Interviewer: The target is a Fur family transcriptional regulator from the Terrabacteria group.

Target sequence: MVMIMSIKLTKQRQEILDLIQASEGHMTADQIHTKLKEGDVSIGIATVYRNLNVLYNEKLINRVRHPELGFIYDKNLHDHYHFRCRECNRIEDVELDYRKELHQLVEEELGCLVLDHDITFEGICKDCLAKSNQK

Starting binder: GREEMMALLEREFNRFLDADPYDDYDDEDYYDYNPFDLSDAQMRREFRRFLRQAPPAVLRVLVREYDKHGRATPRFLHLMMMYFFEWLEAQRQ

Here is the predicted structure of the unmutated complex.
């Protein structure tokens, strides 16, 4: 059985994570702070910012850059982009940062709200390329 | 000038932290090393570095936002923390 490394969370950090995971939309740090107070969780605003930064860098939440509101936080909706080889059908993870800026481009064009996206690249993998080059 | 902008922004960042001291005791019981989980002292030191290295345009945007109301509004804090955390993440790449 593969042991899954658990990320140790403080009580405060876990409460912030739980609130974000239960939410349906993007929230600023101030909105998160307000909702915590409404739920009788006493965490200061600077502590909220610190924990959001940790949670984001641990890949437990997502954030979107907003030119007027700063960072807007949401639950993590995406793990990796993918590559599929058309020859052998192998699927590989692509180590490319989630391209959140594509959401704004689509929103500006269509006047919509983009909630998520996914990209799968299709091509010929290294091994299949090597076989082709040998022949 | 730049020195005046840096002094204002450092003052407001320090006031922001002073209002909500970070309690390391609870975190020590569960703490794995995390380069993004900074103490108050580390936060102040890194913010000062950010101010020295930030493009002048960033400093001007932050000061202009502060000047609209003469105080650290939620919008000012959102922008200040966004630019700081972006810079901080870039340093740890």
């Amino acid at each position: 059985m593969v042991m899954i490394m658990s990320i140790k969370l403080t009580k405060q950090r876990q409460e912030i994570l739980d609130l974000i995971q239960a939410s349906e939309g993007h929230m600023t740090a101030d909105q998160i702070h307000t909702k915590l107070k409404e739920g009788d969780v006493s965490i200061g605003i600077a502590t909220v910012y610190r924990n959001l930064n940790v949670l984001y860098n641990e890949k437990l939440i997502n954030r979107v850059r907003h030119p007027e509101l700063g960072f807007i936080y949401d639950k993590n909706l995406h793990d990796h982009y993918h590559f599929r080889c058309r020859e052998c059908n192998r699927i590989e993870d692509v180590e490319l940062d989630y391209r959140k800026e594509l959401h704004q481009l689509v929103e500006e064009e269509l006047g919509c709200l983009v909630l998520d996206h996914d990209i799968t690249f299709e091509g010929i993998c290294k091994d299949c390329l090597a076989k082709s080059n040998q022949k | 000038g730049r020195e005046e902008m840096m002094a204002l922004l450092e003052r407001e960042f320090n006031r922001f932290l002073d209002a909500d001291p970070y309690d390391d005791y609870d975190d020590e019981d569960y703490y794995d090393y995390n380069p993004f989980d900074l103490s108050d002292a580390q936060m102040r030191r890194e913010f000062r570095r950010f101010l020295r290295q930030a493009p002048p345009a960033v400093l001007r945007v932050l000061v202009r936002e502060y000047d609209k109301h003469g105080r650290a509004t939620p919008r000012f804090l959102h922008l200040m923390m966004m630019y700081f955390f972006e810079w901080l993440e870039a340093q740890r790449q």

Designer: All the structures and binding effects discussed here are computed predictions, not measurements.

Interviewer: Does binding go down after the binder replacement M82E?

Designer: Yes, it is predicted to fall. The binder's Met82 rests against target Arg65, Gly70 and Phe71. Glutamate adds a salt bridge to Arg65 and a hydrogen bond to Phe71's backbone, but binder Glu86 stops packing against Arg65. The polar gains may not repay the cost of burying a charge.

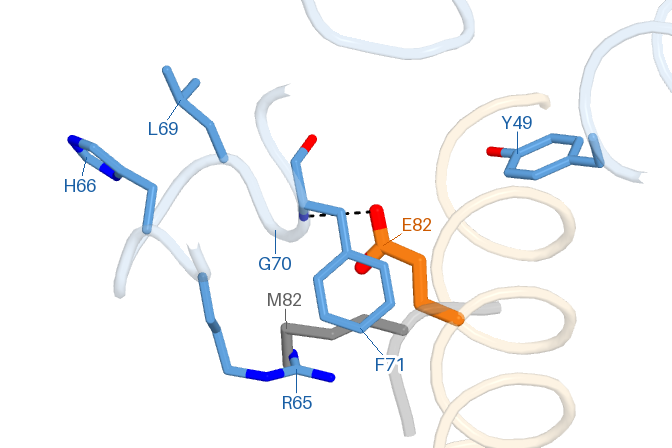
M82E near target Arg65, Gly70 and Phe71, with the old side chain gray, the new one orange and target residues blue. The close-ups each come from a single predicted structure, whose polar contacts are dashed; the text counts only contacts that most of the models share.

Interviewer: Briefly, D27L with H78F, and binding?

Designer: Severely impaired in the prediction, with no reliable placement of the binder. In the current lead, Asp27 touches target Thr10, while His78 contacts target Asp30 and hydrogen-bonds to the backbone of target Leu69. Phenylalanine's side chain cannot form that bond, though either replacement could be responsible.

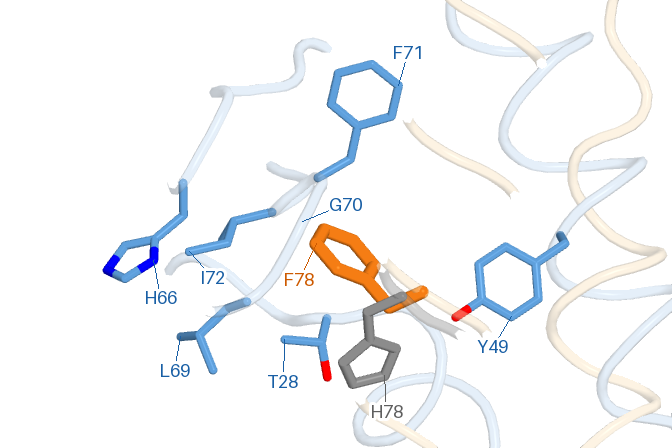
H78F, overlaid on the earlier pose, near target Thr28, Tyr49 and Leu69.

Interviewer: What is expected of D40E with H78I, relative to the current lead?

Designer: Likely much weaker binding, and no convincing complex emerges. Glutamate keeps the charge that pairs binder Asp40 with target Arg50, whereas isoleucine removes His78's polar ring. That makes position 78 my suspect, but this variant doesn't isolate it.

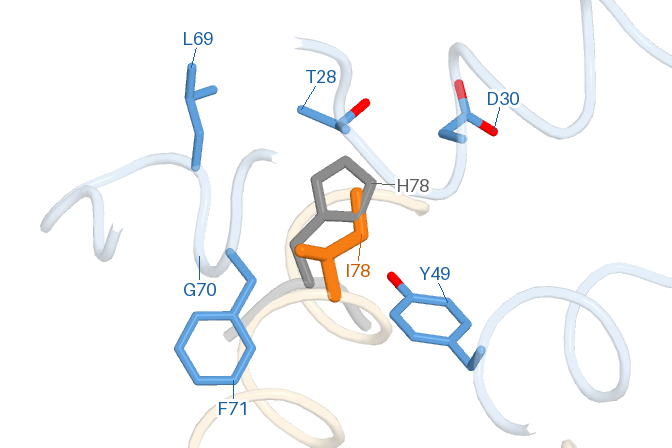
H78I, overlaid on the earlier pose, near target Asp30, Tyr49 and Leu69.

Interviewer: By your best estimate, does M82Y strengthen, weaken or preserve binding?

Designer: It weakens it, by this estimate. Tyrosine hydrogen-bonds to target Arg65 and still meets Phe71, but loses Gly70, and binder Glu86 again loses its packing against Arg65. Flexible methionine seems to fit this patch better than either polar alternative.

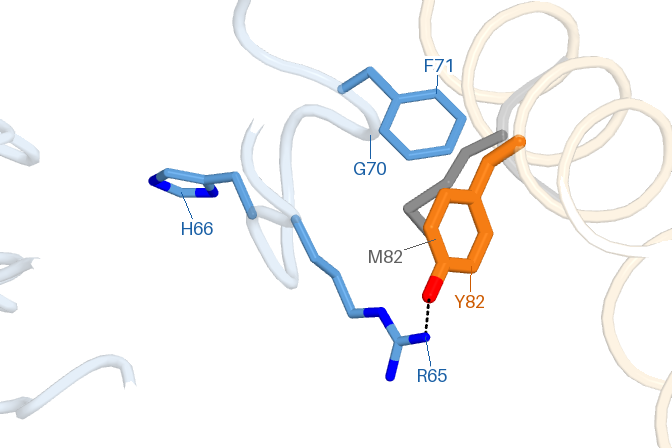
M82Y beside target Arg65, Gly70 and Phe71.

Interviewer: How would you sort L79D: stronger binder, weaker binder or no change?

Designer: A much weaker binder, as modelled. Binder Leu79 only grazes target Pro67, Glu68 and Gly70, and aspartate holds no lasting contact. So little lost packing hardly explains the drop; repulsion from Glu68 may contribute.

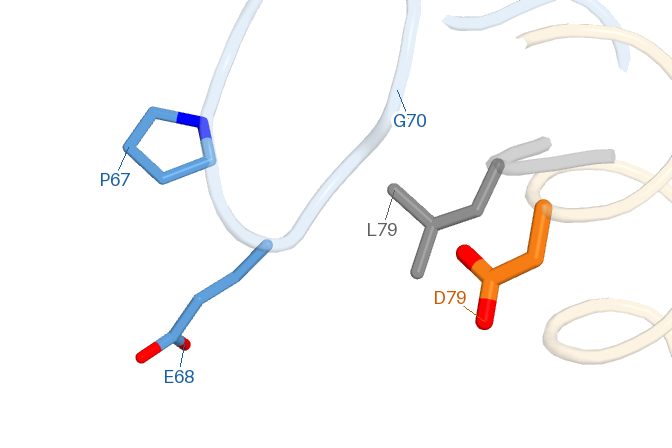
L79D beside target Pro67, Glu68 and Gly70.

Interviewer: Is F85L likely to hurt the interaction?

Designer: Yes, it is predicted to hurt badly. Phe85, on the binder's fifth helix, lies against target Tyr49 and Asn53. With leucine the binding arrangement becomes uncertain, suggesting that this surface needs the broad aromatic ring.

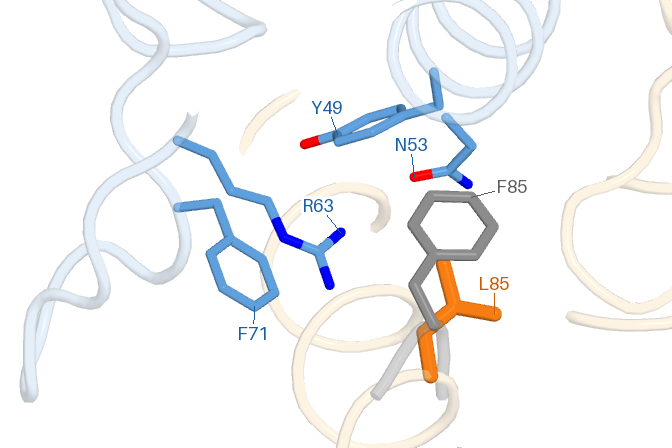
F85L beside target Tyr49, Asn53 and Phe71.

Interviewer: Does binding drop after Y83Q with E86R?

Designer: Yes, predicted binding drops sharply, leaving no dependable complex. Binder Tyr83 only brushes target Arg65, but Glu86 forms a salt bridge with it and touches target Phe71. Reversing that charge plausibly causes repulsion, although the replacements aren't separated here.

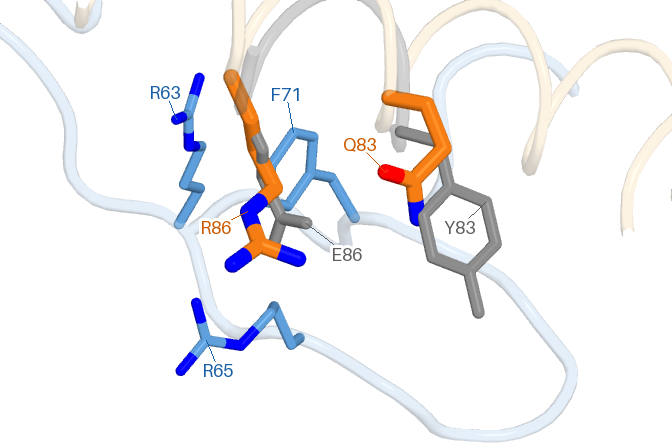
E86R and Y83Q near target Arg63, Arg65 and Phe71.

Interviewer: In brief, what does Y83T do to binding?

Designer: It impairs predicted binding. Threonine gives up the marginal contact with target Arg65, which explains little. Tyrosine might instead help support the binder's own helix.

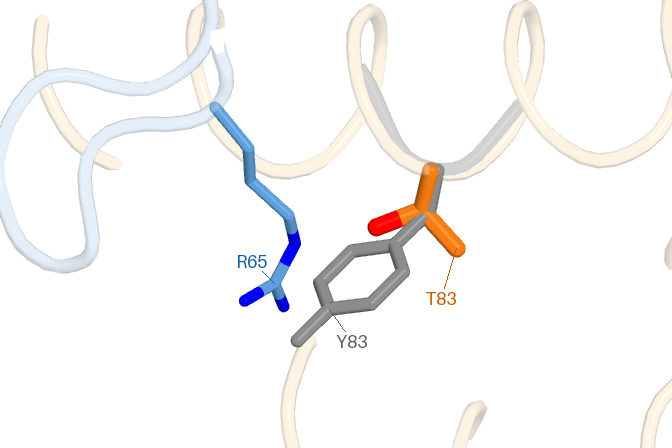
Y83T near target Arg65.

Interviewer: How should D20H compare with the current lead?

Designer: It is expected to be far worse, with no trustworthy docking. Asp20, in a binder loop, sits against target Gly44 and Ala46, hydrogen-bonding to the backbones of Ala46 and Thr47 and to Thr47's side chain. A small carboxylate suits the exposed amides at the start of a helix, and histidine probably cannot copy that cap.

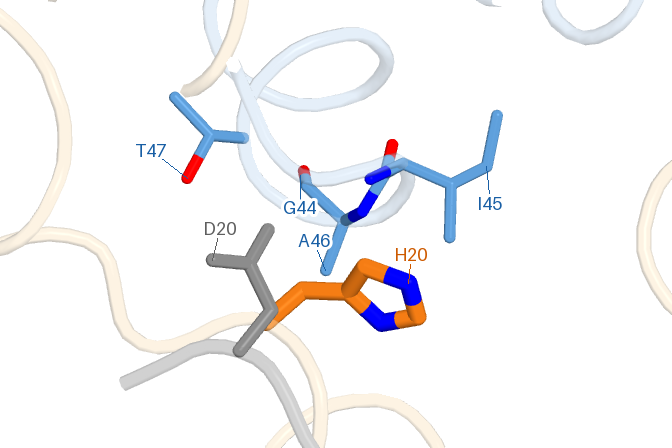
D20H, overlaid on the earlier pose, near target Gly44, Ala46 and Thr47.

Interviewer: What is your estimate for L79K?

Designer: It roughly preserves binding, by this estimate, so it isn't kept. Lysine forms a salt bridge with target Glu68, but binder Glu65 also comes near that negative charge, perhaps cancelling the benefit. Position 79 appears to tolerate a base better than an acid.

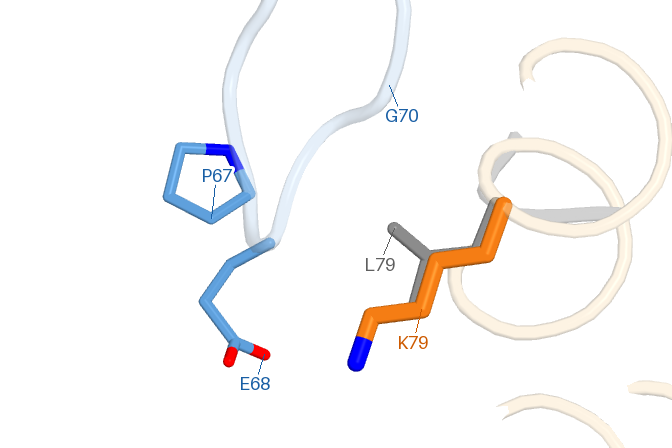
L79K beside target Pro67, Glu68 and Gly70.

Interviewer: Which bin for S39D: stronger, weaker or no change?

Designer: No appreciable change is predicted. Binder Ser39 scarcely reaches target Arg50, and aspartate finds no stable partner, so this loop position seems peripheral. Serine stays.

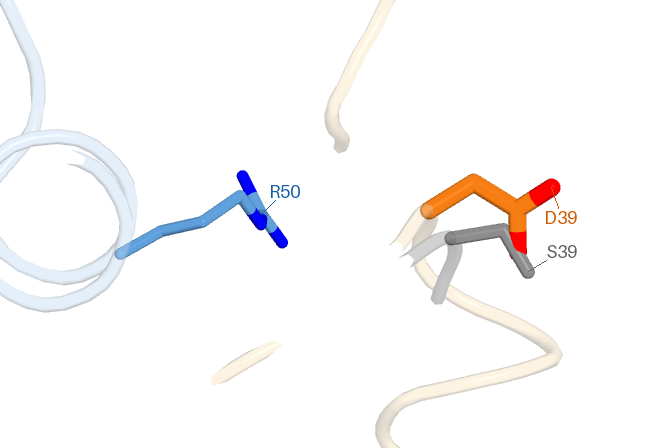
S39D near target Arg50.

Interviewer: Would H78K harm the interaction?

Designer: Yes, severe harm is predicted, and the binder has no well-defined placement. His78 normally fits against target Asp30 and Leu69. A positive charge near Asp30 sounds attractive, but compact shape and hydrogen-bond geometry apparently matter more.

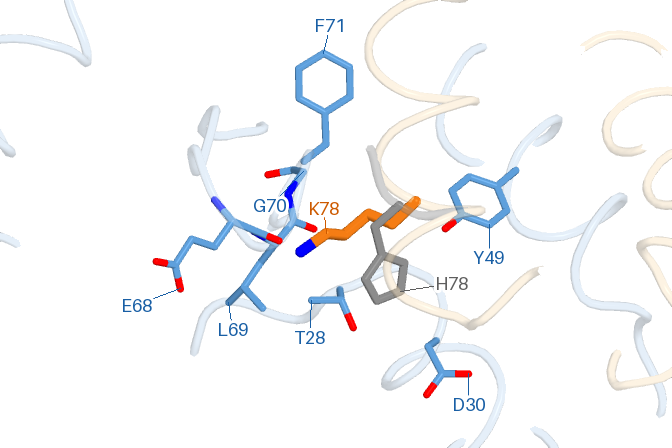
H78K, overlaid on the earlier pose, near target Asp30, Tyr49 and Leu69.

Interviewer: Does binding fall with D37Q and E86Y together?

Designer: Yes, steeply in the prediction, which settles on no clear complex. Binder Asp37 pairs with target Arg13, and binder Glu86 with target Arg65. Neutral side chains cannot keep those salt bridges, though I can't apportion the loss.

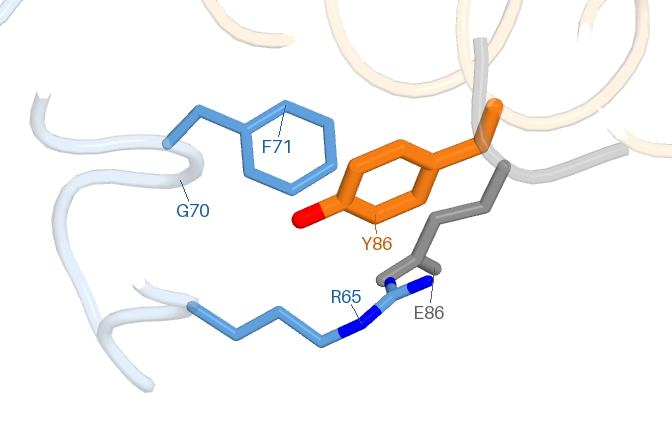
E86Y near target Arg65, Gly70 and Phe71.

Interviewer: Briefly, F16M and binding?

Designer: It improves predicted binding, and this variant becomes the current lead. Phe16, in the binder's first helix, contacts target Ile45, Ala46 and Tyr49; methionine keeps Ile45 and Ala46. Binder His78 also trades packing against target Leu69 for Ala29. The contacts don't clearly explain the gain, but a flexible chain may settle more easily here.

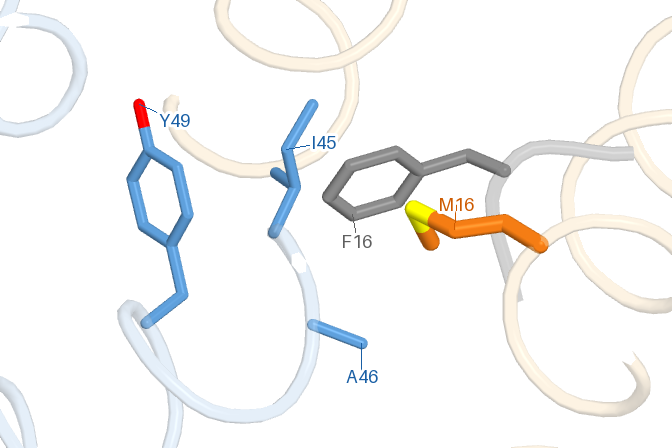
F16M beside target Ile45, Ala46 and Tyr49.

Interviewer: What is the expected outcome of D40F against that lead?

Designer: Likely improved binding, and it is carried forward. Binder Asp40's salt bridge to target Arg50 gives way to a ring lying against Ala46 and Arg50. Binder Asp37 picks up a salt bridge to Arg50, although binder Tyr22 loses its contact there. The binder seemingly gains nonpolar coverage while keeping the arginine paired.

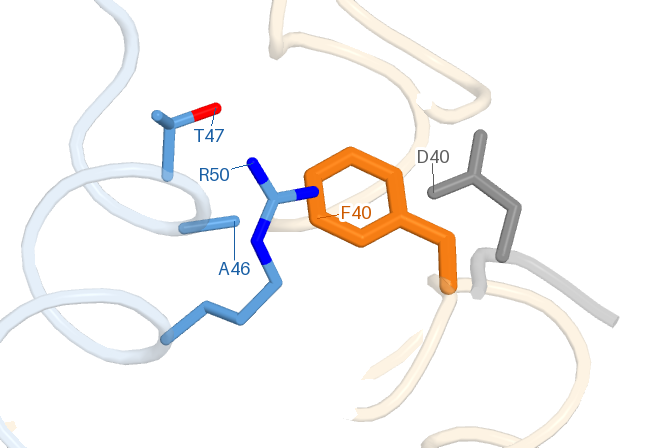
D40F beside target Ala46, Thr47 and Arg50.

Interviewer: Would you estimate that D37T with F40K strengthens, weakens or preserves binding?

Designer: It greatly weakens modelled binding. Threonine loses the salt bridges to target Arg13 and Arg50, while lysine loses the packing against Ala46 and Arg50. The binder shifts, and its Met16 leaves target Ala46 and Tyr49. Removing an acid and adding a base probably suits these arginines poorly, but the individual effects are unresolved.

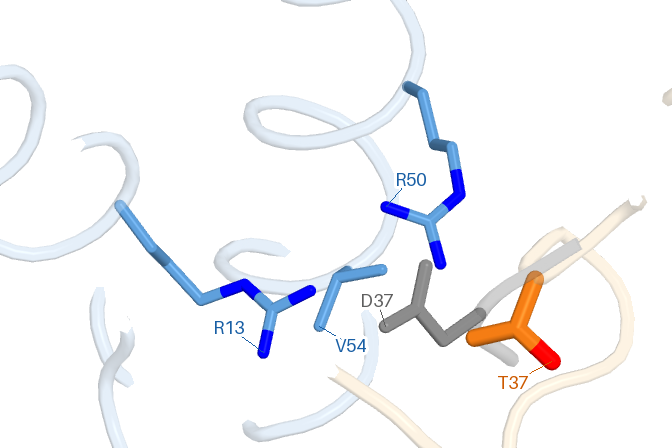
D37T near target Arg13, Arg50 and Val54.

Interviewer: On the current lead, where does D20H belong: stronger, weaker or unchanged?

Designer: Weaker, as predicted. Histidine touches target Gly44 but loses the hydrogen bonds to Ala46 and Thr47. The penalty is milder than before, perhaps because the rest of the interface now compensates.

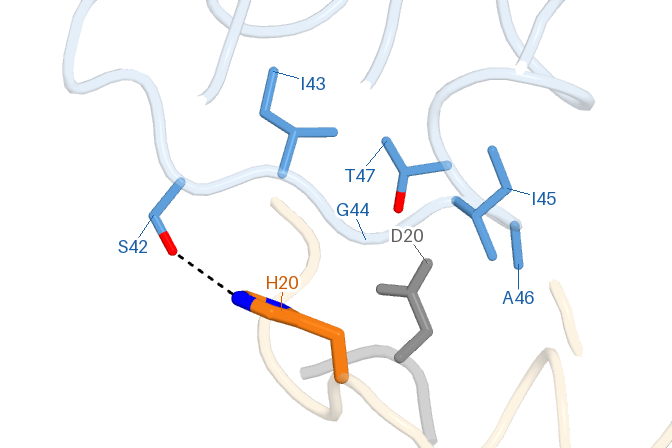
D20H beside target Gly44, Ala46 and Thr47.

Interviewer: Is M43W with H78N likely to hurt?

Designer: No, it is predicted to help, and both join the current lead. Binder Met43 contacts target Arg50, and tryptophan extends that packing to Tyr49. Asparagine gives up histidine's contacts with target Thr28 and Leu69, but its side chain hydrogen-bonds to Asp30 and Tyr49, while its backbone bond to Tyr49 persists. Broader packing, better polar geometry or both could account for the gain.

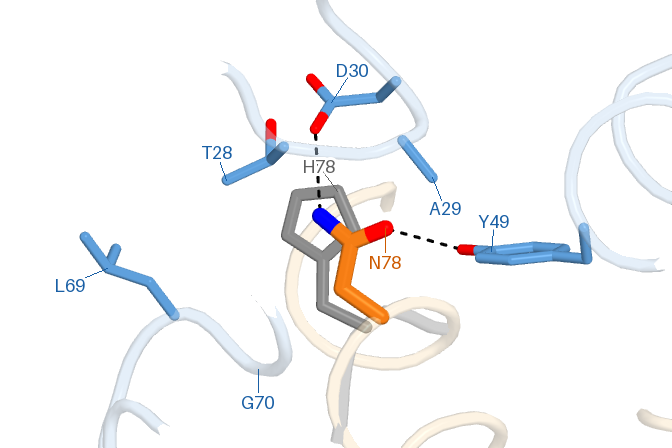
H78N near target Thr28, Asp30, Tyr49 and Leu69.

Interviewer: Does binding go down after N78Y?

Designer: Yes, by a large predicted margin. Tyrosine hydrogen-bonds to target Thr28 and presses against Asp30 and Leu69, but asparagine's bonds to Asp30 and Tyr49 disappear. Binder Met16 and Leu77 also lose hold of Tyr49, suggesting that the bulky ring disturbs the surrounding interface.

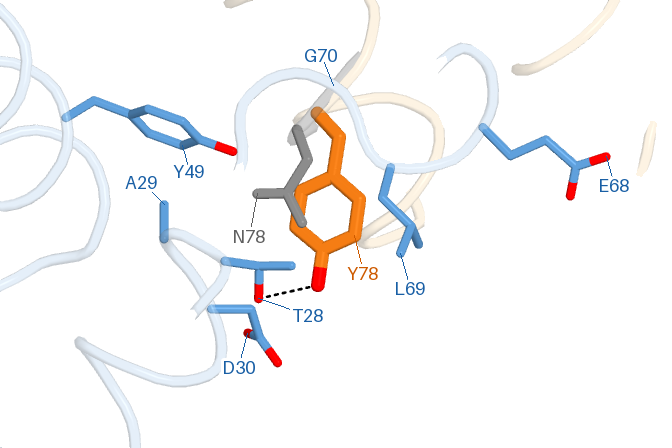
N78Y near target Thr28, Asp30, Tyr49 and Leu69.

Interviewer: Which design comes out best overall?

Designer: The one carrying F16M, D40F, M43W and H78N. It is predicted to bind far better than the start, with a confidently modelled interface.

Its sequence: GREEMMALLEREFNRMLDADPYDDYDDEDYYDYNPFDLSFAQWRREFRRFLRQAPPAVLRVLVREYDKHGRATPRFLNLMMMYFFEWLEAQRQ

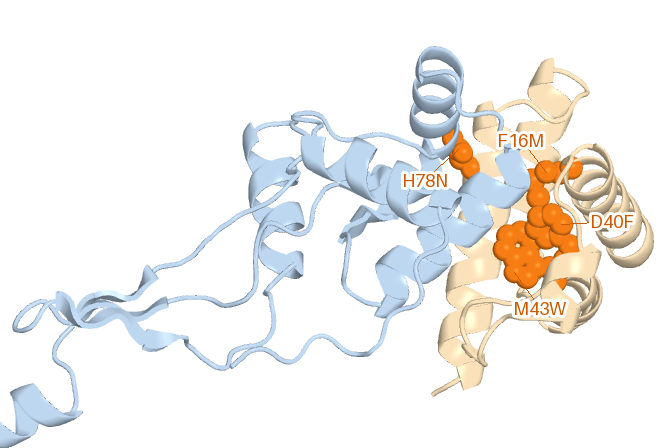
The whole final complex, with the target pale blue, the binder pale orange and side chains that differ from the start as orange spheres.

Interviewer: What does this target want from a binder?

Designer: The predictions favor nonpolar packing along the target helix bearing Ala46, Tyr49 and Arg50, supplied by binder Met16 and the aromatic Phe40, Trp43 and Phe85. Binder Met82 is preferred over glutamate or tyrosine against target Gly70 and Phe71.

They also favor well-placed acids: binder Asp20 capping that helix and, on evidence from paired replacements, Asp37 facing target Arg13 and Arg50, and Glu86 facing target Arg65. Binder position 78 appears to need a compact hydrogen-bonding side chain, though asparagine's benefit cannot be separated from Trp43's.

On the binder, the predictions argue against lysine or tyrosine at 78, an acid at 79, threonine at 83, leucine at 85, and stripping the target's arginines of their acidic partners.